# A helical minibinder against a DUF2505 protein

How does a small helical protein grip a surface made largely of loops, where greasy side chains lie among polar backbone groups and an arginine? That is the problem posed by this site on a DUF2505 domain-containing protein from Nocardioidaceae. The structures and binding effects described here are all computed, and none is measured.

Target sequence: MTTTLQHELVYDARMGEVSAMLADPGFRERVADAQGALRRRVTIGGAPREVRIDRVQSTVGVPSFAKRIVSGDLTVHQNEVWSSDTVAVVDITVPGGLATLRGNISLSESDGRTIESVRLNIKVPVPLVGAKLEEYVEQLMLKAFDLEQAVGAAYLSR

Starting binder, 81 residues: SRRRRLIEAVLARLEANPADAPALLEQGARDARRELGLRTPASRGLARALDRYGAYFRRRGRPPTPNELRILRVVLEEYAD

In silico complex, binder last:
Amino acid sequence: MTTTLQHELVYDARMGEVSAMLADPGFRERVADAQGALRRRVTIGGAPREVRIDRVQSTVGVPSFAKRIVSGDLTVHQNEVWSSDTVAVVDITVPGGLATLRGNISLSESDGRTIESVRLNIKVPVPLVGAKLEEYVEQLMLKAFDLEQAVGAAYLSR
Amino acid sequence: SRRRRLIEAVLARLEANPADAPALLEQGARDARRELGLRTPASRGLARALDRYGAYFRRRGRPPTPNELRILRVVLEEYAD
Repeated sequence: MTTTLQHELVYDARMGEVSAMLADPGFRERVADAQGALRRRVTIGGAPREVRIDRVQSTVGVPSFAKRIVSGDLTVHQNEVWSSDTVAVVDITVPGGLATLRGNISLSESDGRTIESVRLNIKVPVPLVGAKLEEYVEQLMLKAFDLEQAVGAAYLSR
Repeated sequence: SRRRRLIEAVLARLEANPADAPALLEQGARDARRELGLRTPASRGLARALDRYGAYFRRRGRPPTPNELRILRVVLEEYAD
């Protein structure tokens, strides 16, 4: 069994502007920094466009339950393959296969705004507590998306 | 407590011999049943948890990672006292 996250980021901007923002390595670096990355490397390019974000993530501020599980900073690998300017497949992994997040991103327009829809399946396959850890990862990702939306709003406001 | 001592013994063996995790956890489950009995929810839960993690590592076919060992400690400590 896995946990499914569905979330929307909403921007007061045209879809082309949001798509260009997501293809800007500077934006992705600012998002990673806002989300607590200690180091990050963003590489964007290719056809189809591939976004790769490798980061070392600070664990400062994690809840006490999670502190007993992690032993310092976490390496996180994020990969997106954009089949068009508006649709991507996403894969996020933590080394050792402890957690994987897989799904898609799509952009659409509604009422003069751009909606970035994210759907991720979260899998933490350890017995007994996997579902609880998946819920925790879901909560972390929702907070991460709220921070991304704030960075994006500032970026787009010029 | 007897549960705590058994838990610590199992974890020490795992840290010394991670590659043997399935067998060590299955033996731990047998030891829990033999030494603690099955009349209390805590003793049944401990034996079941050891079996579940033994089966998990057997399916994975590789030693536990450090994070998986930390998770296992957290799970088993719920039964300690």

The binder's helix 3 lies against the target loop running from Pro125 to Val129, and the binder loop that follows reaches target Gly96. Helix 4 meets target Leu98, Val126, Val129 and Leu133, as well as the stretch from Phe65 to Ser71. Every substitution is in the binder, and each mutant is made from and compared with the incumbent, the best design so far.

## Helix 3, helix 4 and the loop between them

Asparagine 67 to aspartate is predicted to be very harmful. The asparagine, on helix 4, rests against target Leu98, while the mutant finds no reliable binding position. The two side chains are almost the same shape, so the likely cost is a negative charge beside a hydrocarbon surface.

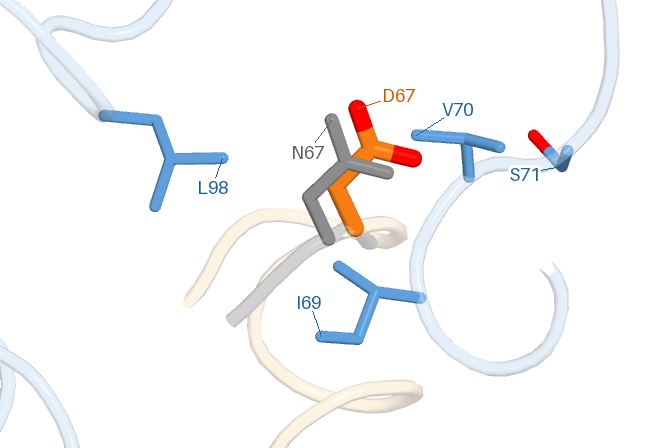
Asparagine 67 to aspartate, overlaid on the incumbent's pose, with the old side chain gray, the new one orange and target Ile69, Val70, Ser71 and Leu98 blue. The close-ups each come from a single predicted structure, whose polar contacts are dashed; the text goes by what most predictions agree on, which may be fewer bonds.

With tyrosine 56 to valine and arginine 62 to glutamate together, predicted affinity falls steeply. Tyr56 on helix 3 covers target Pro125, Val126 and Pro127, and Arg62 in the binder's loop hydrogen-bonds to the backbone of target Gly96. The mutant cannot be placed with confidence, and this pairing alone cannot apportion the blame.

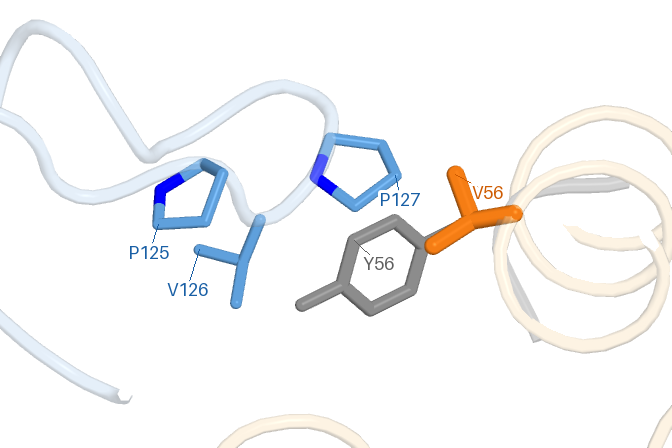
Tyrosine 56 to valine, overlaid on the incumbent's pose beside target Pro125, Val126 and Pro127.

Threonine 65 to serine is predicted to be harmless, with no real gain either. This loop threonine only grazes target Gly96, and serine makes no lasting contact, so the lost methyl group seems to matter little. The starting design remains the incumbent.

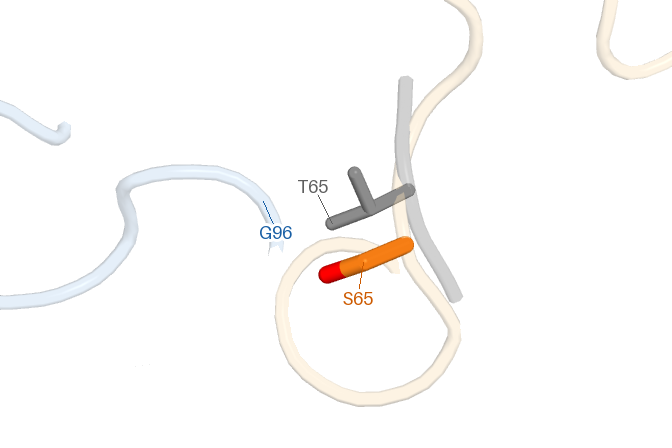
Threonine 65 to serine near target Gly96.

The tyrosine 53 to threonine mutant is predicted to bind worse. From helix 3, Tyr53 both leans on target Pro127 and hydrogen-bonds to its backbone. Threonine keeps a hydroxyl but probably holds it too close to the helix to reach, and the mutant's placement becomes uncertain.

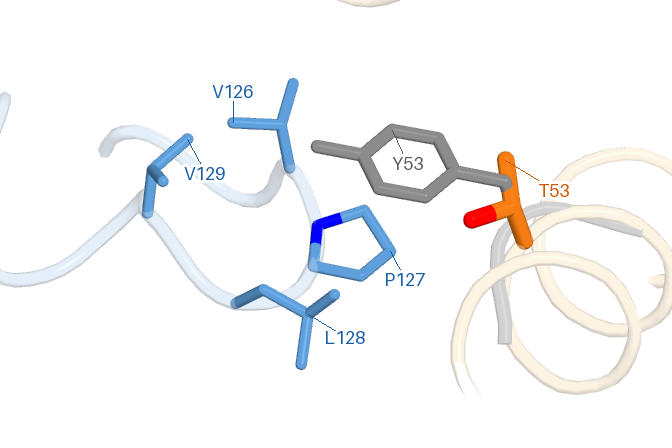
Tyrosine 53 to threonine, overlaid on the incumbent's pose beside target Val126 through Val129.

Changing glutamate 68 to tyrosine along with arginine 70 to threonine sharply lowers predicted affinity. On helix 4, Glu68 merely brushes target Val126, whereas Arg70 lies across target Arg68, Ile69 and Ser71. No convincing complex emerges for the mutant. Losing the long arginine, adding a bulky ring, or both could be responsible.

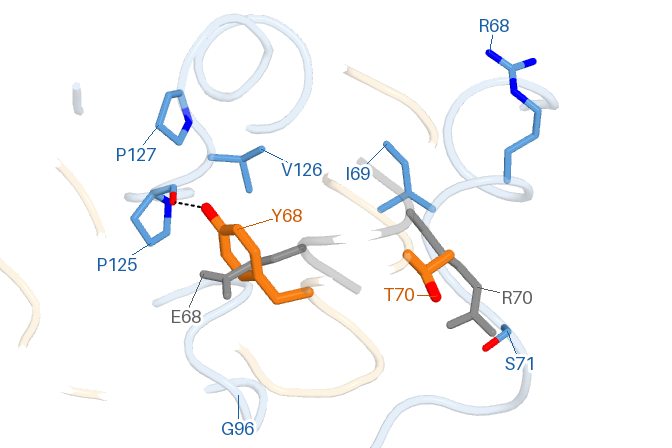
Arginine 70 to threonine and glutamate 68 to tyrosine, with target Arg68, Ile69, Ser71, Gly96 and Pro125 through Pro127.

Tyrosine 56 to glycine is predicted to be severely harmful. Nothing remains of the ring that covers target Pro125 through Pro127, and the binder has no dependable pose. Glycine may also loosen helix 3, adding to the cost of the lost surface.

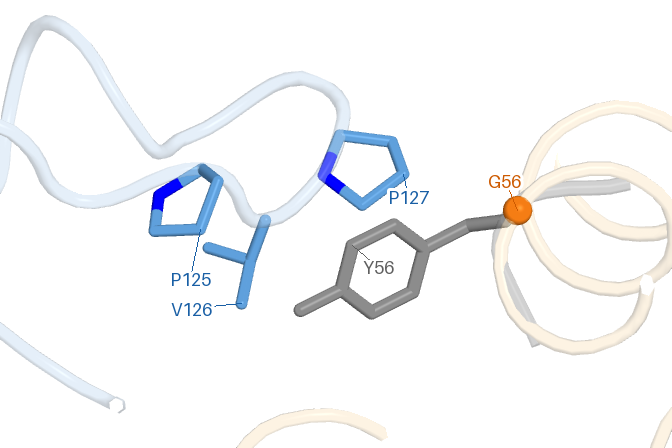
Tyrosine 56 to glycine, overlaid on the incumbent's pose beside target Pro125 through Pro127.

For arginine 62 to glutamate alone, predicted affinity falls a long way. Arginine can donate a hydrogen bond to the backbone carbonyl of target Gly96, whereas glutamate cannot and would tend to repel that oxygen. This may be why the mutant has no settled position. The substitution is thus damaging even with binder Tyr56 intact.

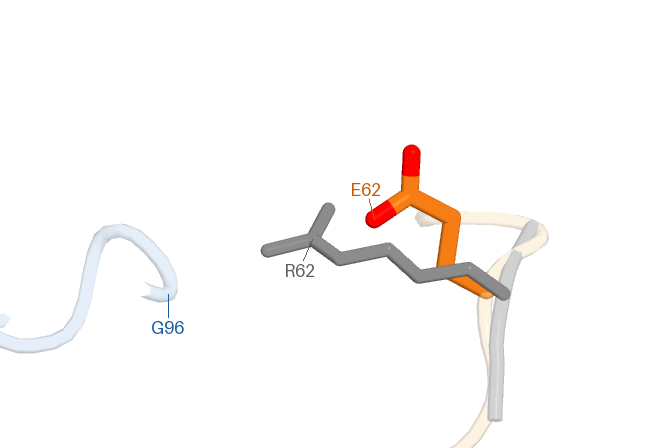
Arginine 62 to glutamate, overlaid on the incumbent's pose near target Gly96.

Arginine 52 to leucine is predicted to be helpful. The arginine on helix 3 contacts target Leu128, and leucine keeps that contact while adding target Pro127. A compact, uncharged side chain plausibly suits these nonpolar neighbors better than a long, charged one. This mutant becomes the incumbent.

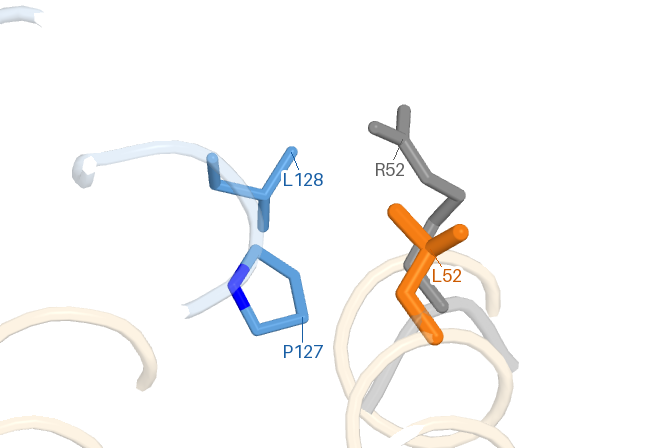
Arginine 52 to leucine beside target Pro127 and Leu128.

With asparagine 67 to alanine and valine 74 to methionine, both on helix 4, predicted affinity rises. In the incumbent, Asn67 only skims target Ile69, Val70, Ser71, Leu74 and Leu98, and alanine stays lightly in touch with Ile69 and Leu98. Binder Val74 rests on target Arg68, whereas methionine reaches target Phe65, and binder Arg70 takes up the contact with Arg68. A flexible thioether against an aromatic ring is an attractive explanation, but so is removing an amide from greasy surroundings. Both substitutions are carried forward.

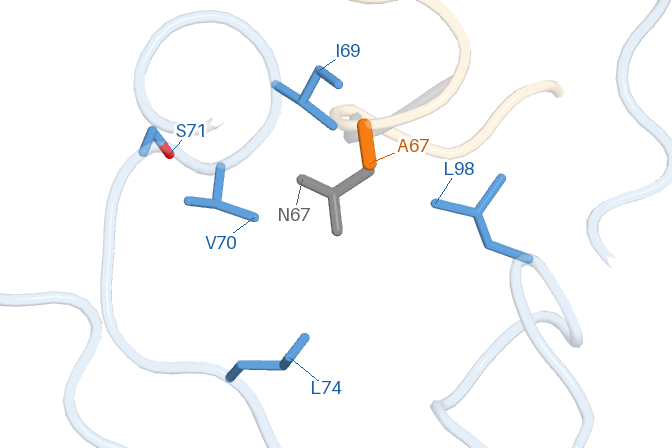
Asparagine 67 to alanine among target Ile69, Val70, Ser71, Leu74 and Leu98.

## Facing the target's Pro127 and Leu98 loops

The tyrosine 56 to tryptophan mutant is predicted to bind worse. Tryptophan still covers target Pro125 through Pro127 and even adds a hydrogen bond to the Pro125 backbone, but binder Leu52 loses its hold on Pro127. The larger ring may disturb neighboring packing by more than the new bond repays.

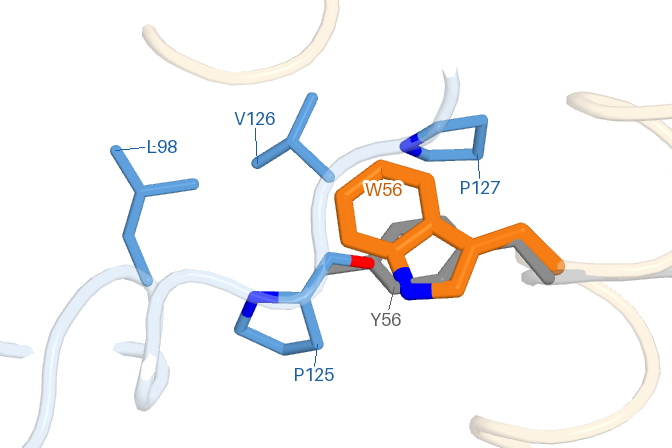
Tyrosine 56 to tryptophan with target Leu98 and Pro125 through Pro127.

Leucine 52 to phenylalanine brings a large fall in predicted affinity. Leucine fits against target Pro127 and Leu128, while the phenylalanine mutant has no trustworthy pose. Hydrophobicity is apparently not enough here, and a broad, rigid ring may be too much for the space.

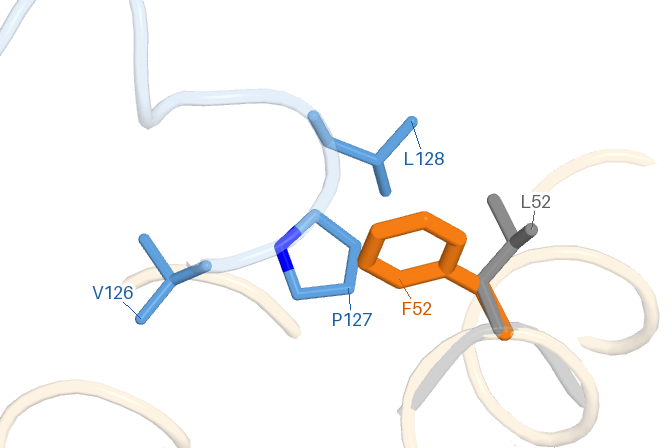
Leucine 52 to phenylalanine, overlaid on the incumbent's pose beside target Val126, Pro127 and Leu128.

Arginine 62 to isoleucine, combined with valine 75 to phenylalanine, is predicted to be very harmful. The isoleucine side chain cannot replace the hydrogen bond to target Gly96, and phenylalanine may crowd target Val129, where Val75 on helix 4 normally sits. The complex becomes uncertain, and the two effects cannot be separated.

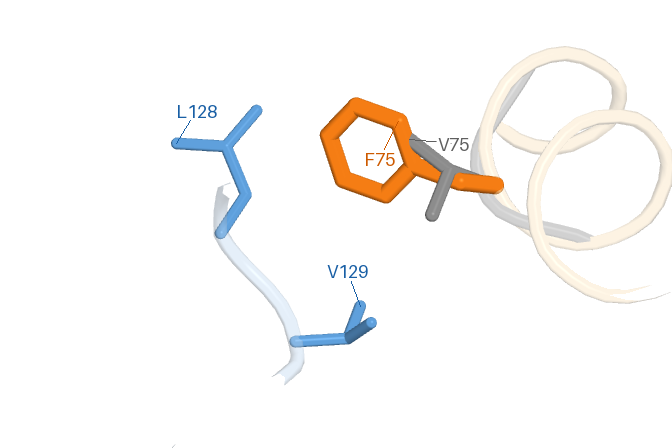
Valine 75 to phenylalanine beside target Leu128 and Val129.

The alanine 67 to isoleucine mutant is predicted to bind better. Alanine hardly reaches target Ile69 and Leu98, whereas isoleucine settles against Leu98. Taken with the aspartate result, this suggests a position that rewards nonpolar bulk and resists negative charge. Ile67 joins Leu52 and Met74 in the incumbent.

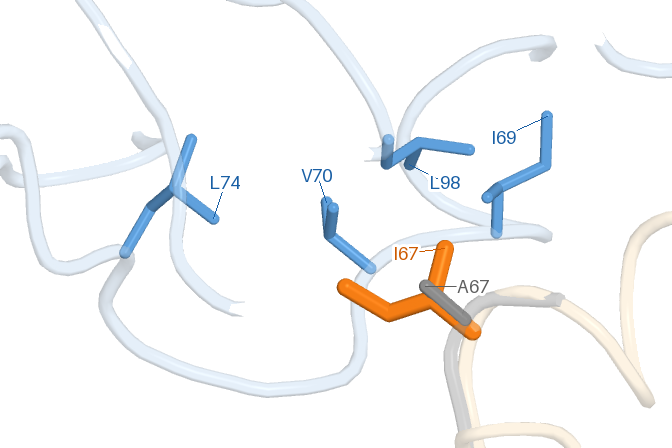
Alanine 67 to isoleucine among target Ile69, Val70, Leu74 and Leu98.

When alanine 49 to isoleucine is paired with tyrosine 53 to arginine, predicted affinity falls sharply. On helix 3, Ala49 has only a glancing contact with target Leu128, while Tyr53 supplies packing and a backbone hydrogen bond at target Pro127. The mutant has no clear docking position. The earlier threonine mutant makes loss of the tyrosine a suspect, though crowding by isoleucine may contribute.

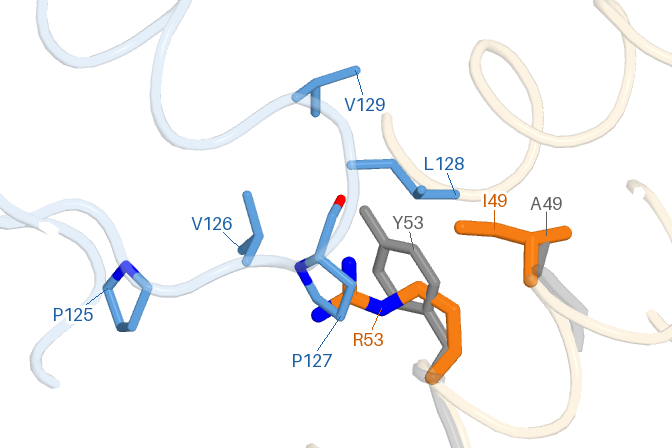
Tyrosine 53 to arginine and alanine 49 to isoleucine, overlaid on the incumbent's pose beside target Pro125 through Val129.

Tyrosine 56 to isoleucine gives a mutant predicted to bind far worse. Without the ring over target Pro125 through Pro127, the binder again cannot be placed reliably. Of the replacements tried here, only tryptophan preserves a defined complex, which suggests that this proline-rich loop needs a flat aromatic face against it.

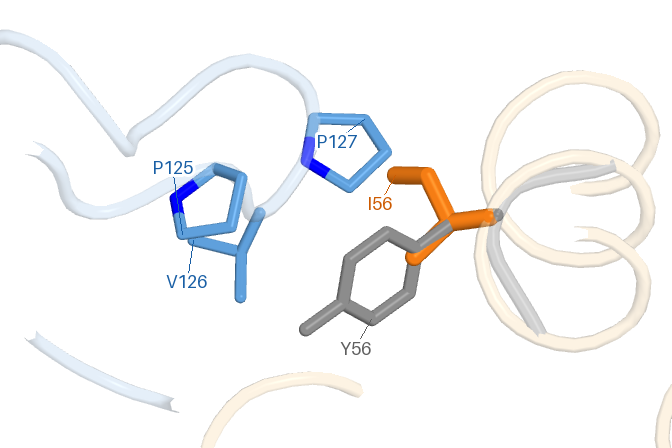
Tyrosine 56 to isoleucine, overlaid on the incumbent's pose beside target Pro125 through Pro127.

Arginine 60 to valine leaves predicted affinity essentially unchanged. In the incumbent, Arg60 on helix 3 hydrogen-bonds to the backbone of target Gly96, and valine has no persistent contact. That bond seems dispensable, perhaps because binder Arg62 engages the same residue. The incumbent keeps its arginine.

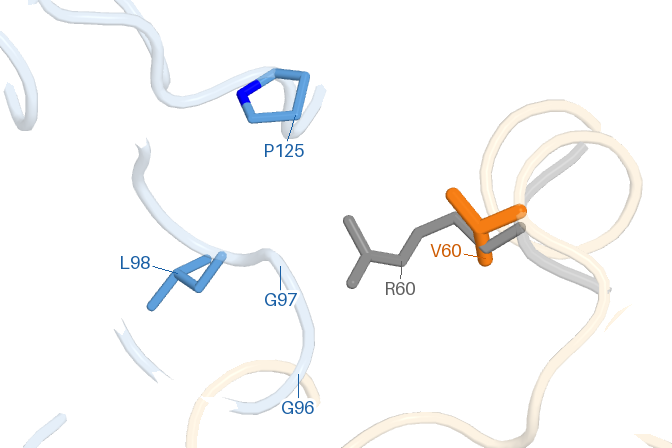
Arginine 60 to valine near target Gly96, Gly97, Leu98 and Pro125.

## Along helix 4

Valine 75 to isoleucine is predicted to be harmful. Isoleucine retains valine's contact with target Val129 and adds target Leu128, so the contacts do not explain the loss. Touching more of the target need not mean fitting it better.

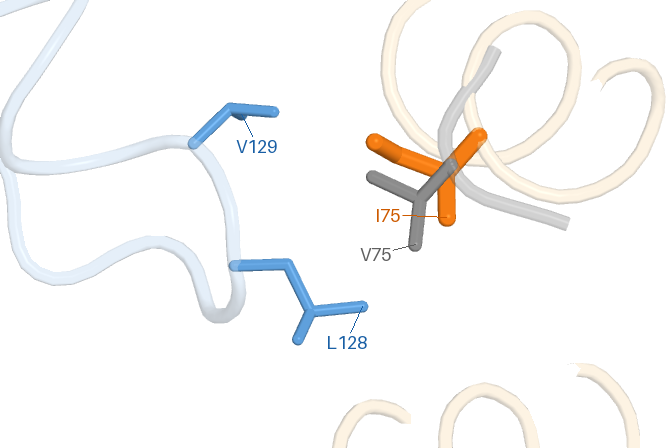
Valine 75 to isoleucine beside target Leu128 and Val129.

With glutamate 68 to glutamine, predicted affinity falls. Glutamate only brushes target Leu98, and glutamine is similarly peripheral to target Gly96 and Leu98, so direct contacts offer no clear reason. The negative charge might instead help stabilize this arginine-rich binder.

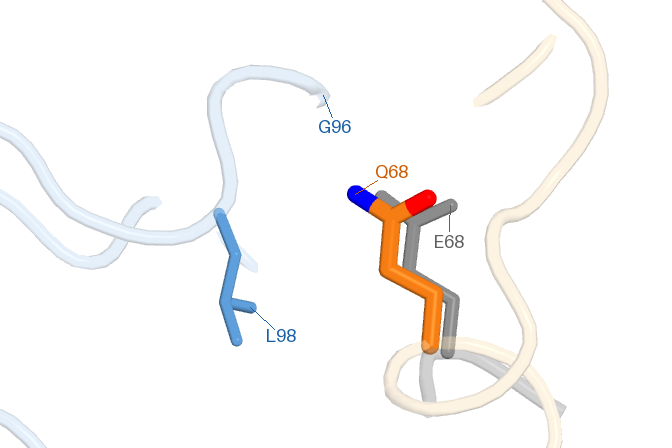
Glutamate 68 to glutamine near target Gly96 and Leu98.

The isoleucine 71 to methionine mutant is predicted to bind much worse. In the incumbent, Ile71 bridges target Ile69 and Leu98. Methionine keeps Ile69 but trades Leu98 for target Val126 and Leu133, while binder Val75 picks up target Leu128. The added contacts evidently do not compensate, perhaps because the stiffer, branched isoleucine fits against Leu98 at less cost in flexibility.

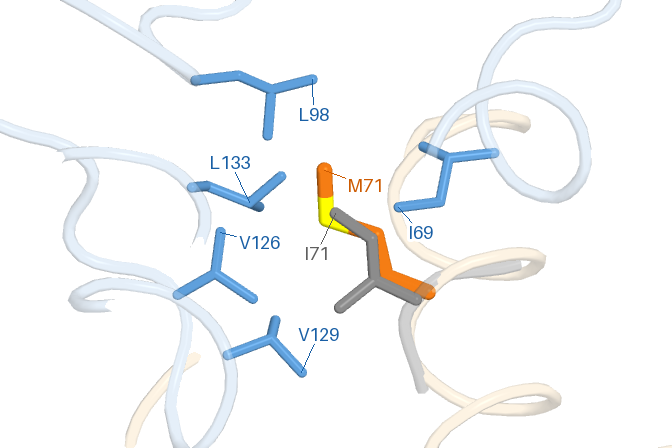
Isoleucine 71 to methionine among target Ile69, Leu98, Val126, Val129 and Leu133.

## The interface as a whole

The best design overall carries arginine 52 to leucine, asparagine 67 to isoleucine (by way of alanine) and valine 74 to methionine. It is predicted to bind far better than the starting design, and its interface is modelled with confidence.

Final binder: SRRRRLIEAVLARLEANPADAPALLEQGARDARRELGLRTPASRGLARALDLYGAYFRRRGRPPTPIELRILRMVLEEYAD

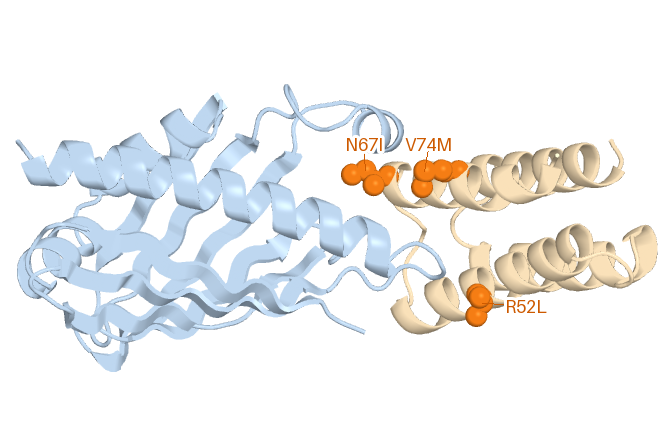
The final complex, with the target pale blue, the binder pale orange and the side chains that differ from the start shown as orange spheres.

Against the target's Pro125 to Leu128 segment, the predictions favor tyrosines at binder positions 53 and 56, with a moderately sized aliphatic residue, leucine, at 52. At the backbone of target Gly96 they favor a hydrogen-bond donor, arginine, at binder position 62, while binder positions 60 and 65 tolerate the changes tried.

On helix 4, they favor branched hydrophobic side chains: Ile67 on target Leu98, Ile71 between target Ile69 and Leu98, and the smaller Val75 on target Val129. In the final model, binder Met74 spreads over target Phe65, Arg68 and Ile69, and binder Arg70 hydrogen-bonds to target Ser71 and the Ile69 backbone, although neither binder position is tested alone.

In the binder, the predictions argue against negative charge at 62 or 67, replacing either tyrosine, neutralizing Glu68, and putting methionine at 71. They also disfavor phenylalanine at 52 and the larger side chains tried at 75. On this evidence, the target prefers nonpolar side chains closely matched in size and shape, supported by hydrogen bonds to the backbone of its loops.